# Mutating a nanobody against the UPF0237 protein GXZ25_00305

The target is GXZ25_00305, a UPF0237 family protein from a Peptococcaceae bacterium. The nanobody's site on it is a largely hydrophobic stretch of beta sheet, bordered by charged side chains, helices and the C-terminal tail.

Target sequence: MLSQIDPKEPRGSRIIVTVIGPDRVGIIAGVAQVLASNKINILDISQTILQEFLVMIMVADMSGSTVDLLTLKDSLDKKGLDLGVRIEALHEDAFNFMHRI

Starting nanobody: QVQLQESGGGLVQSGGSLRLSCAASRNISDFQLMGWYRQAPGNQRELVASIFSDGRTNYVDSVKGRFTISRDIAENTVYLQMNSLNPEDTAVYYCKGLSIEYLKVYDYWGKGTQVTVSS

Computed backbone of the complex, before any changes:
């Protein structure tokens, strides 16, 4: 394939990581550590505090990932238990499909 | 669009029990968090109990051991079982749902149900 100037669309390589729970020191660092150790690049982070809960949404790129999404979900779930928060991860396409309604 | 409707409030004597229900107009598994808050006259609304999408629960100290939050995904309903009630539990109880949609955070509240505990 002659690659025009079109960048390779990262279909299925982008994931949405969501974090919800009590705001505490080390949440961003803990999640970032899991992603970095698997060579997953964070593209965007946004967060909101609603009453006593932190809600964080990350967009990340798994194109260089050393693990698949199921393995990553397990690692993030364990990190979430350690931090006292709920961490979820979905492919960007699955996330958009589930939340279109 | 999203609607939460509480029920099960009422008048009960101290030491008694009530079970609150919160029926949702959409699948409750779509909420990253659901919970119960309460507001007594003259006070700010305060958290009572919460439940994450994976079923883990959290309680404020004043209700631990007496209140239980649970959910029935098939019925799209979240519950608050309240035991050993005392007059200090008198308040309007509100159901809350929090969802993340299109990379935005949405916070949904019910209209509340009155719980009155007489001495």
């Amino acid at each position: 394939m002659l690659s025009q100037i079109d960048p390779k669309e990262p279909r299925g390589s982008r994931i949405i990581v969501t974090v919800i729970g009590p705001d505490r020191v080390g949440i961003i660092a803990g999640v970032a550590q899991v992603l970095a150790s698997n060579k997953i690049n964070i593209l965007d982070i946004s967060q909101t505090i609603l009453q006593e809960f932190l809600v964080m949404i990350m967009v990340a790129d798994m194109s260089g990932s050393t693990v698949d999404l199921l393995t990553l979900k397990d690692s993030l779930d364990k990190k979430g238990l350690d931090l006292g928060v709920r961490i979820e991860a979905l492919h960007e396409d699955a996330f958009n499909f589930m939340h279109r309604i | 669009q999203v609607q939460l409707q509480e029920s099960g409030g009422g008048l009960v004597q101290s030491g008694g029990s009530l079970r609150l229900s919160c029926a949702a107009s959409r699948n409750i598994s779509d909420f990253q968090l659901m919970g119960w808050y309460r507001q007594a006259p003259g006070n700010q609304r305060e958290l009572v109990a919460s439940i994450f999408s994976d079923g883990r629960t959290n309680y404020v100290d004043s209700v631990k051991g007496r209140f239980t939050i649970s959910r029935d995904i098939a019925e799209n309903t979240v519950y608050l079982q309240m035991n050993s009630l005392n007059p200090e539990d008198t308040a309007v109880y509100y159901c809350k749902g929090l969802s993340i949609e299109y990379l935005k955070v949405y916070d949904y509240w019910g209209k509340g149900t009155q719980v009155t505990v007489s001495s």

Residues are numbered sequentially along each chain, not by an antibody scheme. All structures and binding effects described here are computed, and none is measured. Each design mutates the template, meaning the best nanobody so far, and is compared with it.

Design 1. E101D/Y102P/D107S alters three CDR3 residues: Glu101 rests on target His99, Tyr102 on target Arg100, and Asp107 on target Leu50. Predicted affinity falls sharply. The model cannot place this variant reliably. Proline may force an unsuitable bend on the loop, but any of the three mutations could be responsible.

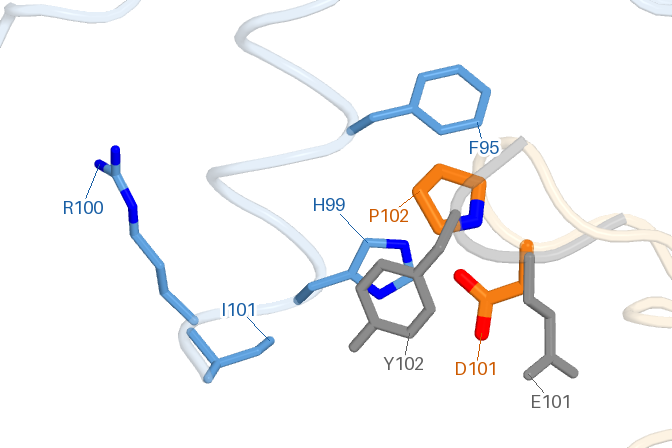
Y102P and E101D near target Phe95, His99, Arg100 and Ile101, with old side chains in gray, new ones in orange and target residues in blue. Dashes in these pictures mark polar contacts in a single prediction; the text goes by what most predictions agree on, which may be fewer bonds.

Design 2. S99R/K104S changes CDR3 at Ser99, which has no lasting target contact, and Lys104, which only grazes target Ile57. The pair comes out ahead in the prediction and becomes the template. Neither new side chain adds a contact, but binder Tyr102 now lies against target Ile16 and hydrogen-bonds to target Glu92, while a couple of other CDR3 contacts lapse. The benefit may be indirect, through the loop's shape.

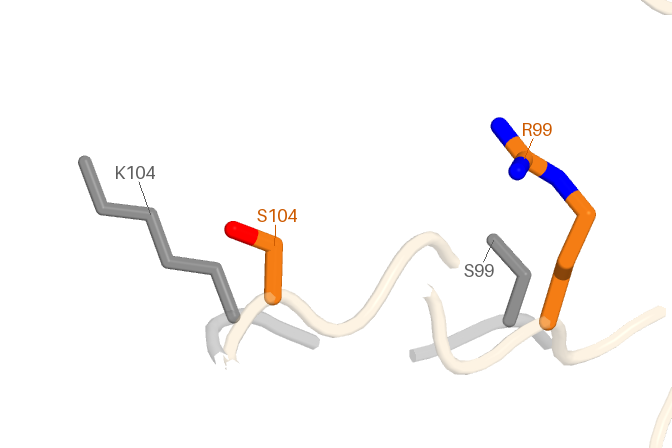
K104S and S99R, with no target residue near enough to be drawn.

Design 3. S53D replaces a CDR2 serine that hydrogen-bonds to target Arg86 and Glu88. The variant is a far poorer predicted binder. Asp53 forms a salt bridge with that arginine but loses the bond to the glutamate. A hydroxyl can serve both neighbors, whereas a carboxylate is probably repelled by the acidic one.

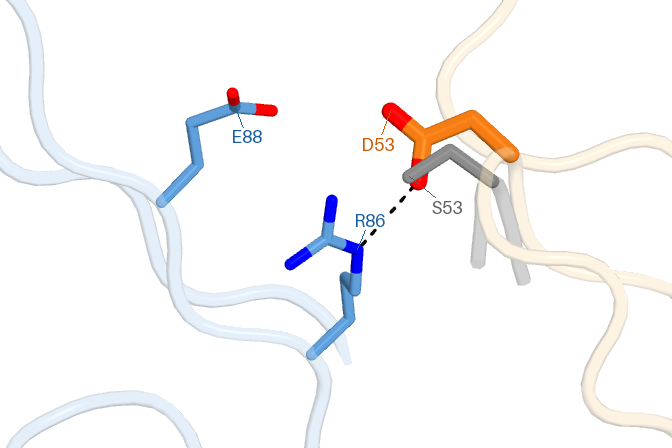
S53D beside target Arg86 and Glu88.

Design 4. T57A/L98I/Y102G combines one CDR2 mutation with two in CDR3. Thr57 makes no steady contact, Leu98 sits on target Ile20, Leu50 and Val55, and Tyr102 meets target Ile16, Glu92 and Phe95. Predicted affinity rises, and all three carry forward. Ala57 stays clear of the target, Ile98 keeps only target Ile20 and Leu50, and Gly102 hardly reaches the surface. The thinner contacts do not explain the gain, though glycine might let the loop settle more comfortably.

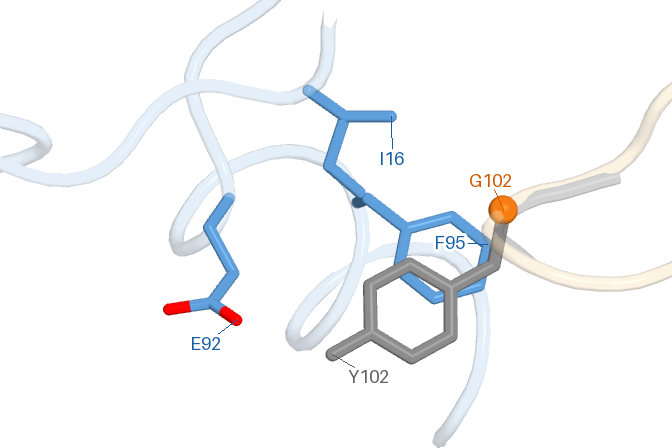
Y102G near target Ile16, Glu92 and Phe95.

Design 5. In F52W/D54N/G102D, the CDR2 residues replaced are Phe52, which covers target Ile20, Gly21, Val85 and Arg86, and Asp54, which forms a salt bridge with target Arg86. Gly102 in CDR3 makes only glancing contact. The combination is predicted to destabilize the complex severely, and no dependable binding mode emerges. A bulkier ring, a lost charge and a less flexible loop are all plausible causes.

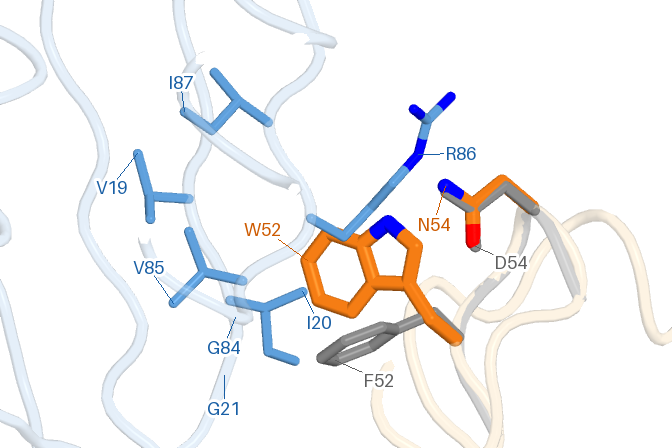
F52W and D54N overlaid on the template's pose, near target Ile20, Gly21, Val85 and Arg86.

Design 6. F52N swaps the phenyl ring over target Ile20, Gly21, Val85 and Arg86 for a small amide. This nanobody is predicted to bind much more weakly. Its position on the target becomes uncertain, and here one mutation is enough. The ring probably supplies flat, nonpolar cover that asparagine cannot.

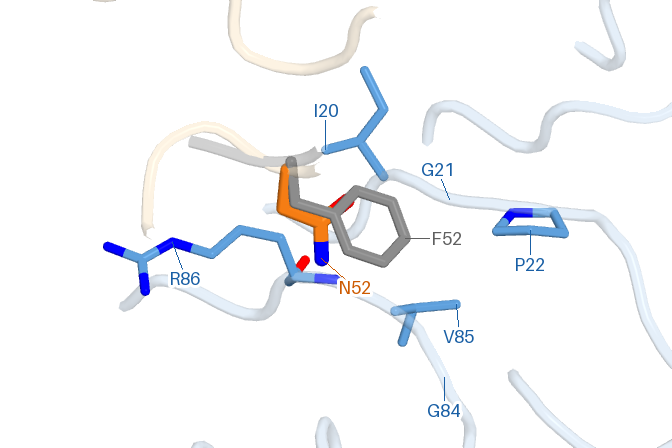
F52N facing target Ile20, Gly21, Val85 and Arg86.

Design 7. Q32N/A57T/S104D shortens Gln32 in CDR1, which leans on target Ile20, restores threonine at the noncontacting position 57, and puts a charge at Ser104, which skims target Ile57. It comes out behind in the prediction. The new residues touch essentially what the old ones did, so the contacts leave the loss unexplained.

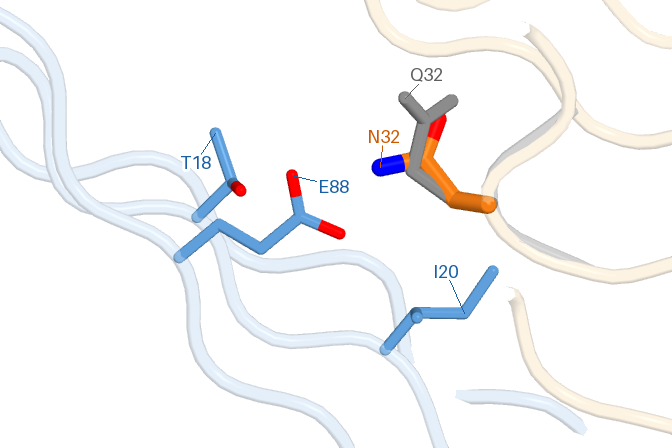
Q32N near target Thr18, Ile20 and Glu88.

Design 8. S53D returns on the newer template, where Ser53 still hydrogen-bonds to target Arg86 and Glu88. Predicted affinity falls, though less steeply than before. Aspartate again pairs with the arginine alone, and binder Ile100 slips off target Ile57. A similar result in two backgrounds suggests that this salt bridge does not repay the cost of placing an acid beside target Glu88.

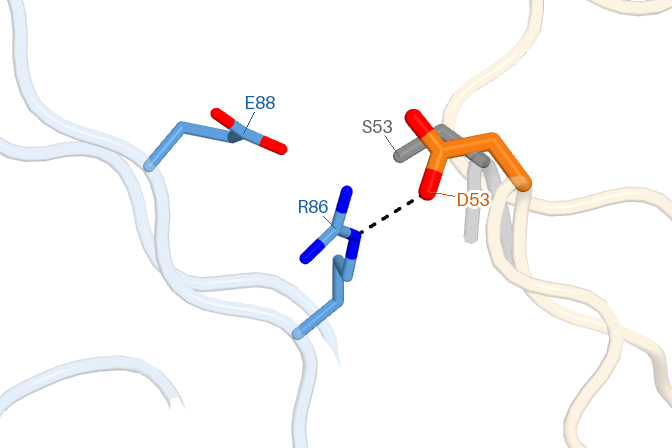
S53D with target Arg86 and Glu88.

Design 9. K96F/L103F/D107F brings three phenylalanines into CDR3. Lys96 lightly touches target Leu50 and Gln51, Leu103 brushes target Ile16, Ile57, Val59 and Phe95, and Asp107 lies on target Leu50. Predicted affinity is about unchanged, so the template stays. Phe96 reaches target Phe53, Phe103 settles on target Ile57, Val59 and Phe95, and Phe107 covers target Leu50 and Gln51. Binder Ile98 shifts from target Leu50 to Phe53. There seems to be room for these rings, but no net reward.

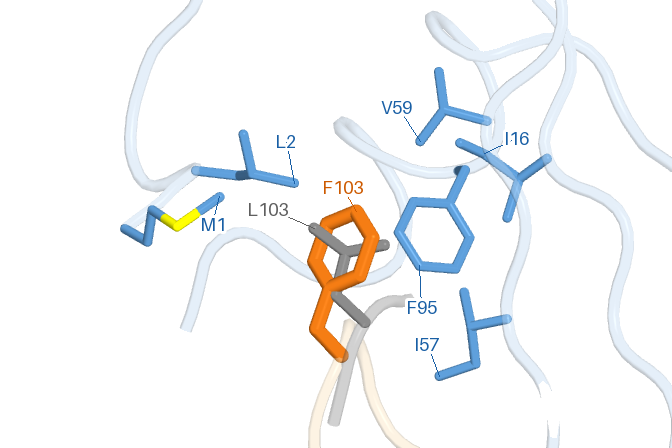
L103F among target Ile16, Ile57, Val59 and Phe95.

Design 10. F52D/G102F removes the CDR2 ring from target Ile20, Gly21, Val85 and Arg86, and adds a ring at Gly102, which skirts target Phe95. The prediction puts it far behind, without a trustworthy placement. Given design 6, a small charged residue on the nonpolar patch could suffice to explain this, so Phe102 cannot be judged.

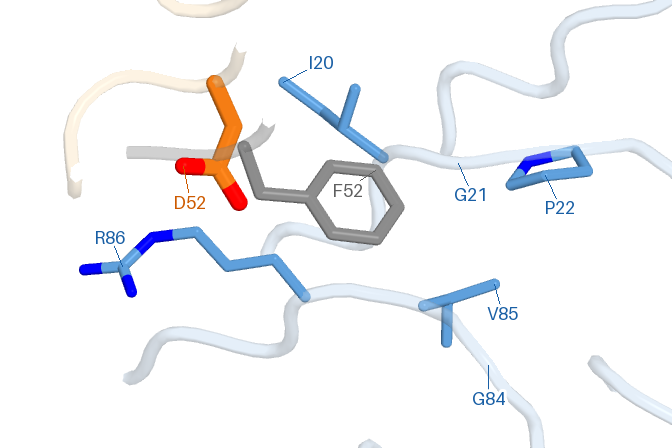
F52D facing target Ile20, Gly21, Val85 and Arg86.

Design 11. D54Y/I98T replaces Asp54, the salt-bridge partner of target Arg86, and Ile98, which rests on target Ile20 and Leu50. The result is a much poorer predicted binder, for which the model finds no convincing arrangement. Tyrosine cannot supply the negative charge, and threonine offers less hydrophobic surface. Either loss might matter.

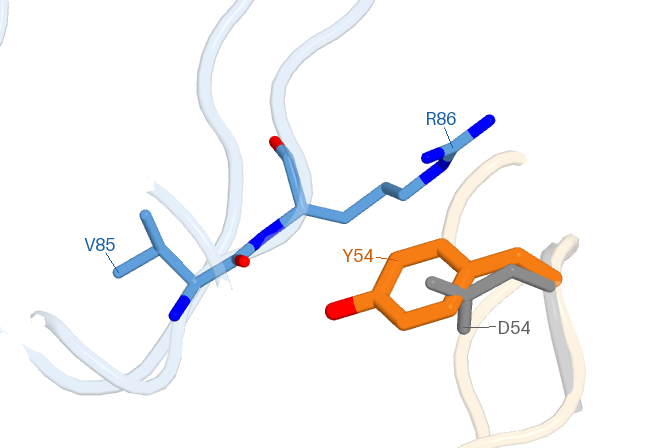
D54Y overlaid on the template's pose, beside target Val85 and Arg86.

Design 12. I100W enlarges the CDR3 residue that sits on target Thr18, Val55 and Ile57. Predicted affinity falls steeply. Yet Trp100 keeps those partners and adds target Phe95 and His99, and nearby binder residues gain contacts too. The contacts therefore do not explain the loss. One possibility is that the indole fits between sheet and helix only with strain.

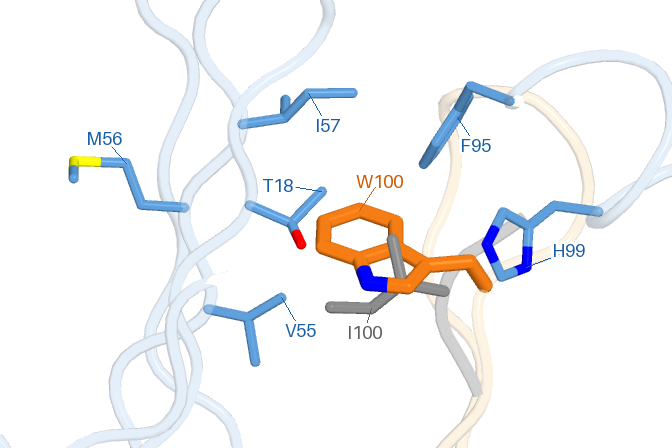
I100W among target Thr18, Val55, Ile57, Phe95 and His99.

Design 13. E101A trims a CDR3 glutamate that now only brushes target Phe95 and His99. This mutation is predicted to stabilize the complex and joins the template. Ala101 nestles against target Ile101, binder Arg99 hydrogen-bonds to the backbone of target Arg100, and binder Ile98 and Ile100 gain target Phe53 and Phe95, respectively. Binder Ser53 loses its bond to target Arg86. Removing a charged side chain with no clear partner probably lets CDR3 lie closer to the target's tail.

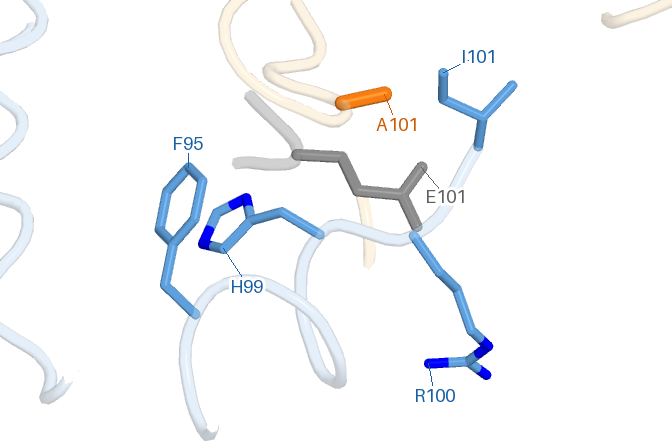
E101A near target Phe95, His99, Arg100 and Ile101.

Design 14. R56V/S104W/V105K touches two loops. In CDR2, Arg56 lies along target Leu81 and hydrogen-bonds to the backbone of target Val85. In CDR3, Ser104 grazes target Ile57, while Val105 sits on target Thr48 and Val55. Binding is predicted to be far weaker, and the modelled placement is unreliable. Valine cannot make arginine's hydrogen bond, and lysine brings charge to a mostly nonpolar spot, but neither effect can be separated from the added tryptophan.

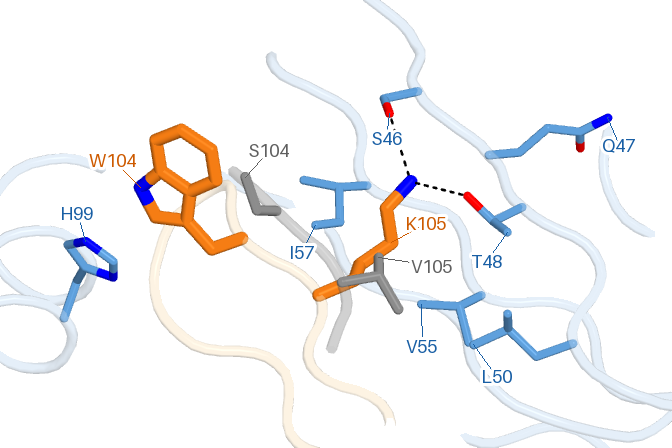
V105K and S104W near target Thr48, Leu50, Val55 and Ile57.

Design 15. D54S/G102Q changes Asp54, still paired with target Arg86, and Gly102, which now makes a backbone-to-backbone hydrogen bond with target His99. It comes out far behind in the prediction. Gln102 keeps that bond and also reaches target Ile101, while Ser54 touches the arginine without a salt bridge. The missing charge pair is the most visible cause, although giving up glycine may contribute.

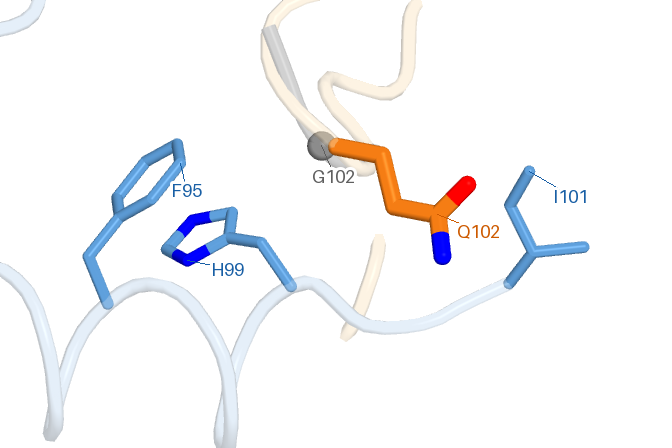
G102Q near target Phe95, His99 and Ile101.

Design 16. F52L/L103I makes two hydrophobic swaps, at Phe52 over target Ile20, Gly21, Val85 and Arg86, and at Leu103 against target Phe95. Predicted affinity falls. Leu52 retains only target Ile20 and Val85, Ile103 moves to target Ile57, and the salt bridge from binder Asp54 disappears. The phenyl ring may help hold target Arg86 in position for that bridge, though the two mutations are not separated.

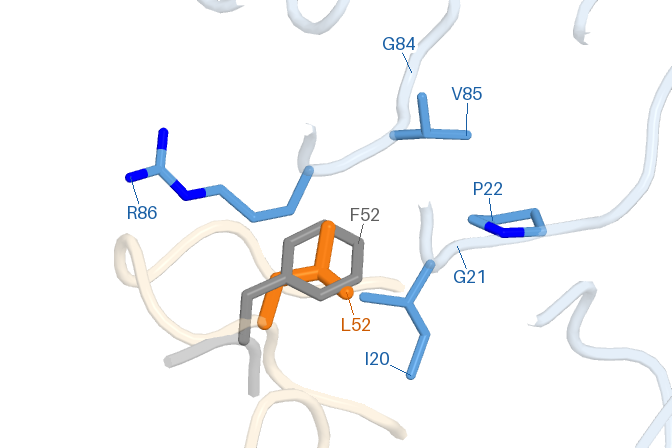
F52L facing target Ile20, Gly21, Val85 and Arg86.

Design 17. L33A/R56Y/L103I mutates every CDR. Leu33 contacts target Ile20 and Phe53, Arg56 meets target Leu81 and the Val85 backbone, and Leu103 rests on target Phe95. The set is predicted to destabilize the complex greatly. Ala33 keeps its partners with a smaller side chain, Tyr56 lies on target Leu81 and Arg86 without the backbone bond, and Ile103 loses target Phe95. Framework Tyr37 also lets go of target Glu52, suggesting that the whole nanobody shifts.

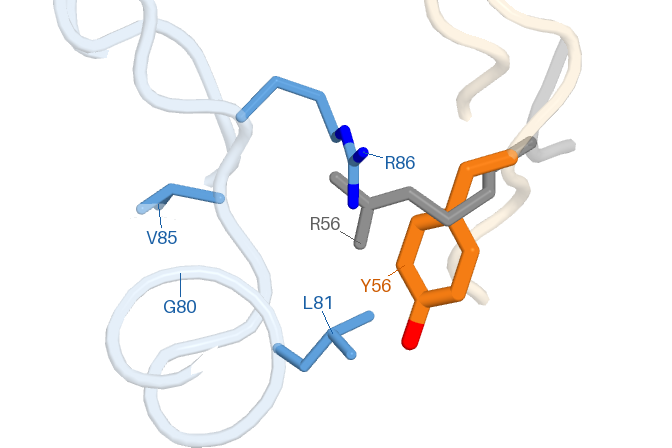
R56Y near target Gly80, Leu81, Val85 and Arg86.

Design 18. D54L/S104Q/V105A replaces Asp54 at target Arg86, Ser104 at the fringe of target Ile57, and Val105 on target Thr48 and Val55. The variant is a poorer predicted binder and is not kept. Leu54 touches the arginine but cannot pair with its charge, Gln104 remains peripheral, and Ala105 keeps only target Val55. New contacts elsewhere, including framework Trp109 on target Gln51, apparently do not compensate.

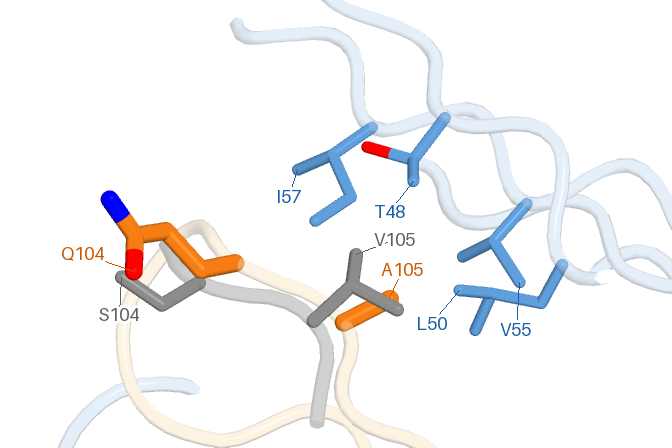
V105A and S104Q near target Thr48, Leu50, Val55 and Ile57.

The best nanobody overall is design 13, which carries T57A/L98I/S99R/E101A/Y102G/K104S. It is predicted to bind far more tightly than the starting sequence, and its interface is modelled with confidence.

Final nanobody: QVQLQESGGGLVQSGGSLRLSCAASRNISDFQLMGWYRQAPGNQRELVASIFSDGRANYVDSVKGRFTISRDIAENTVYLQMNSLNPEDTAVYYCKGIRIAGLSVYDYWGKGTQVTVSS

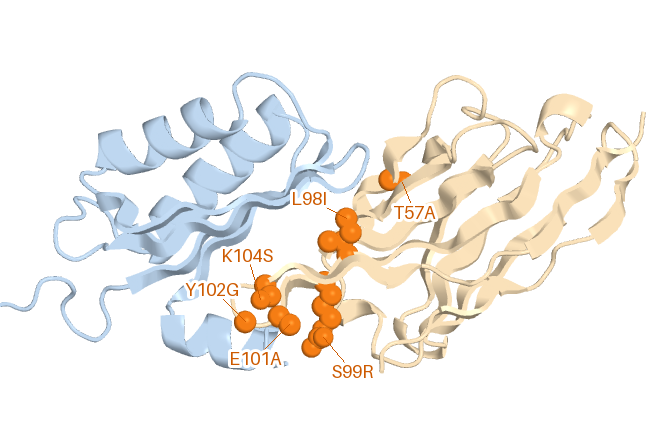
The final complex, with the target in pale blue, the nanobody in pale orange and the side chains that differ from the start as orange spheres.

Around target Arg86, the predictions favor leaving the CDR2 contacts intact. Binder Phe52 provides a flat ring over target Ile20, Gly21 and Val85, and Ser53 offers a neutral hydroxyl to target Glu88. Binder Asp54 pairs with the arginine, and Arg56 bonds to the target Val85 backbone. The evidence is firmest at positions 52 and 53, since 54 and 56 were only mutated alongside other positions.

On the sheet and neighboring helix, the predictions favor medium-sized aliphatic side chains. Binder Ile100 matters most clearly, supported by Leu33, Ile98, Leu103 and Val105. Framework Tyr37 and Leu47, never mutated, hold the target's turn at Glu52 and Phe53. Near the target's tail, the preferred design has small residues, Ala101 and Gly102, and hydrogen bonds involving the backbone, with only the alanine tested by itself.

The predictions argue against a small polar residue at binder position 52, an acid at 53 and tryptophan at 100, and more tentatively against losing the charge at 54. On this target, extra bulk and extra contacts do not by themselves make a better predicted binder.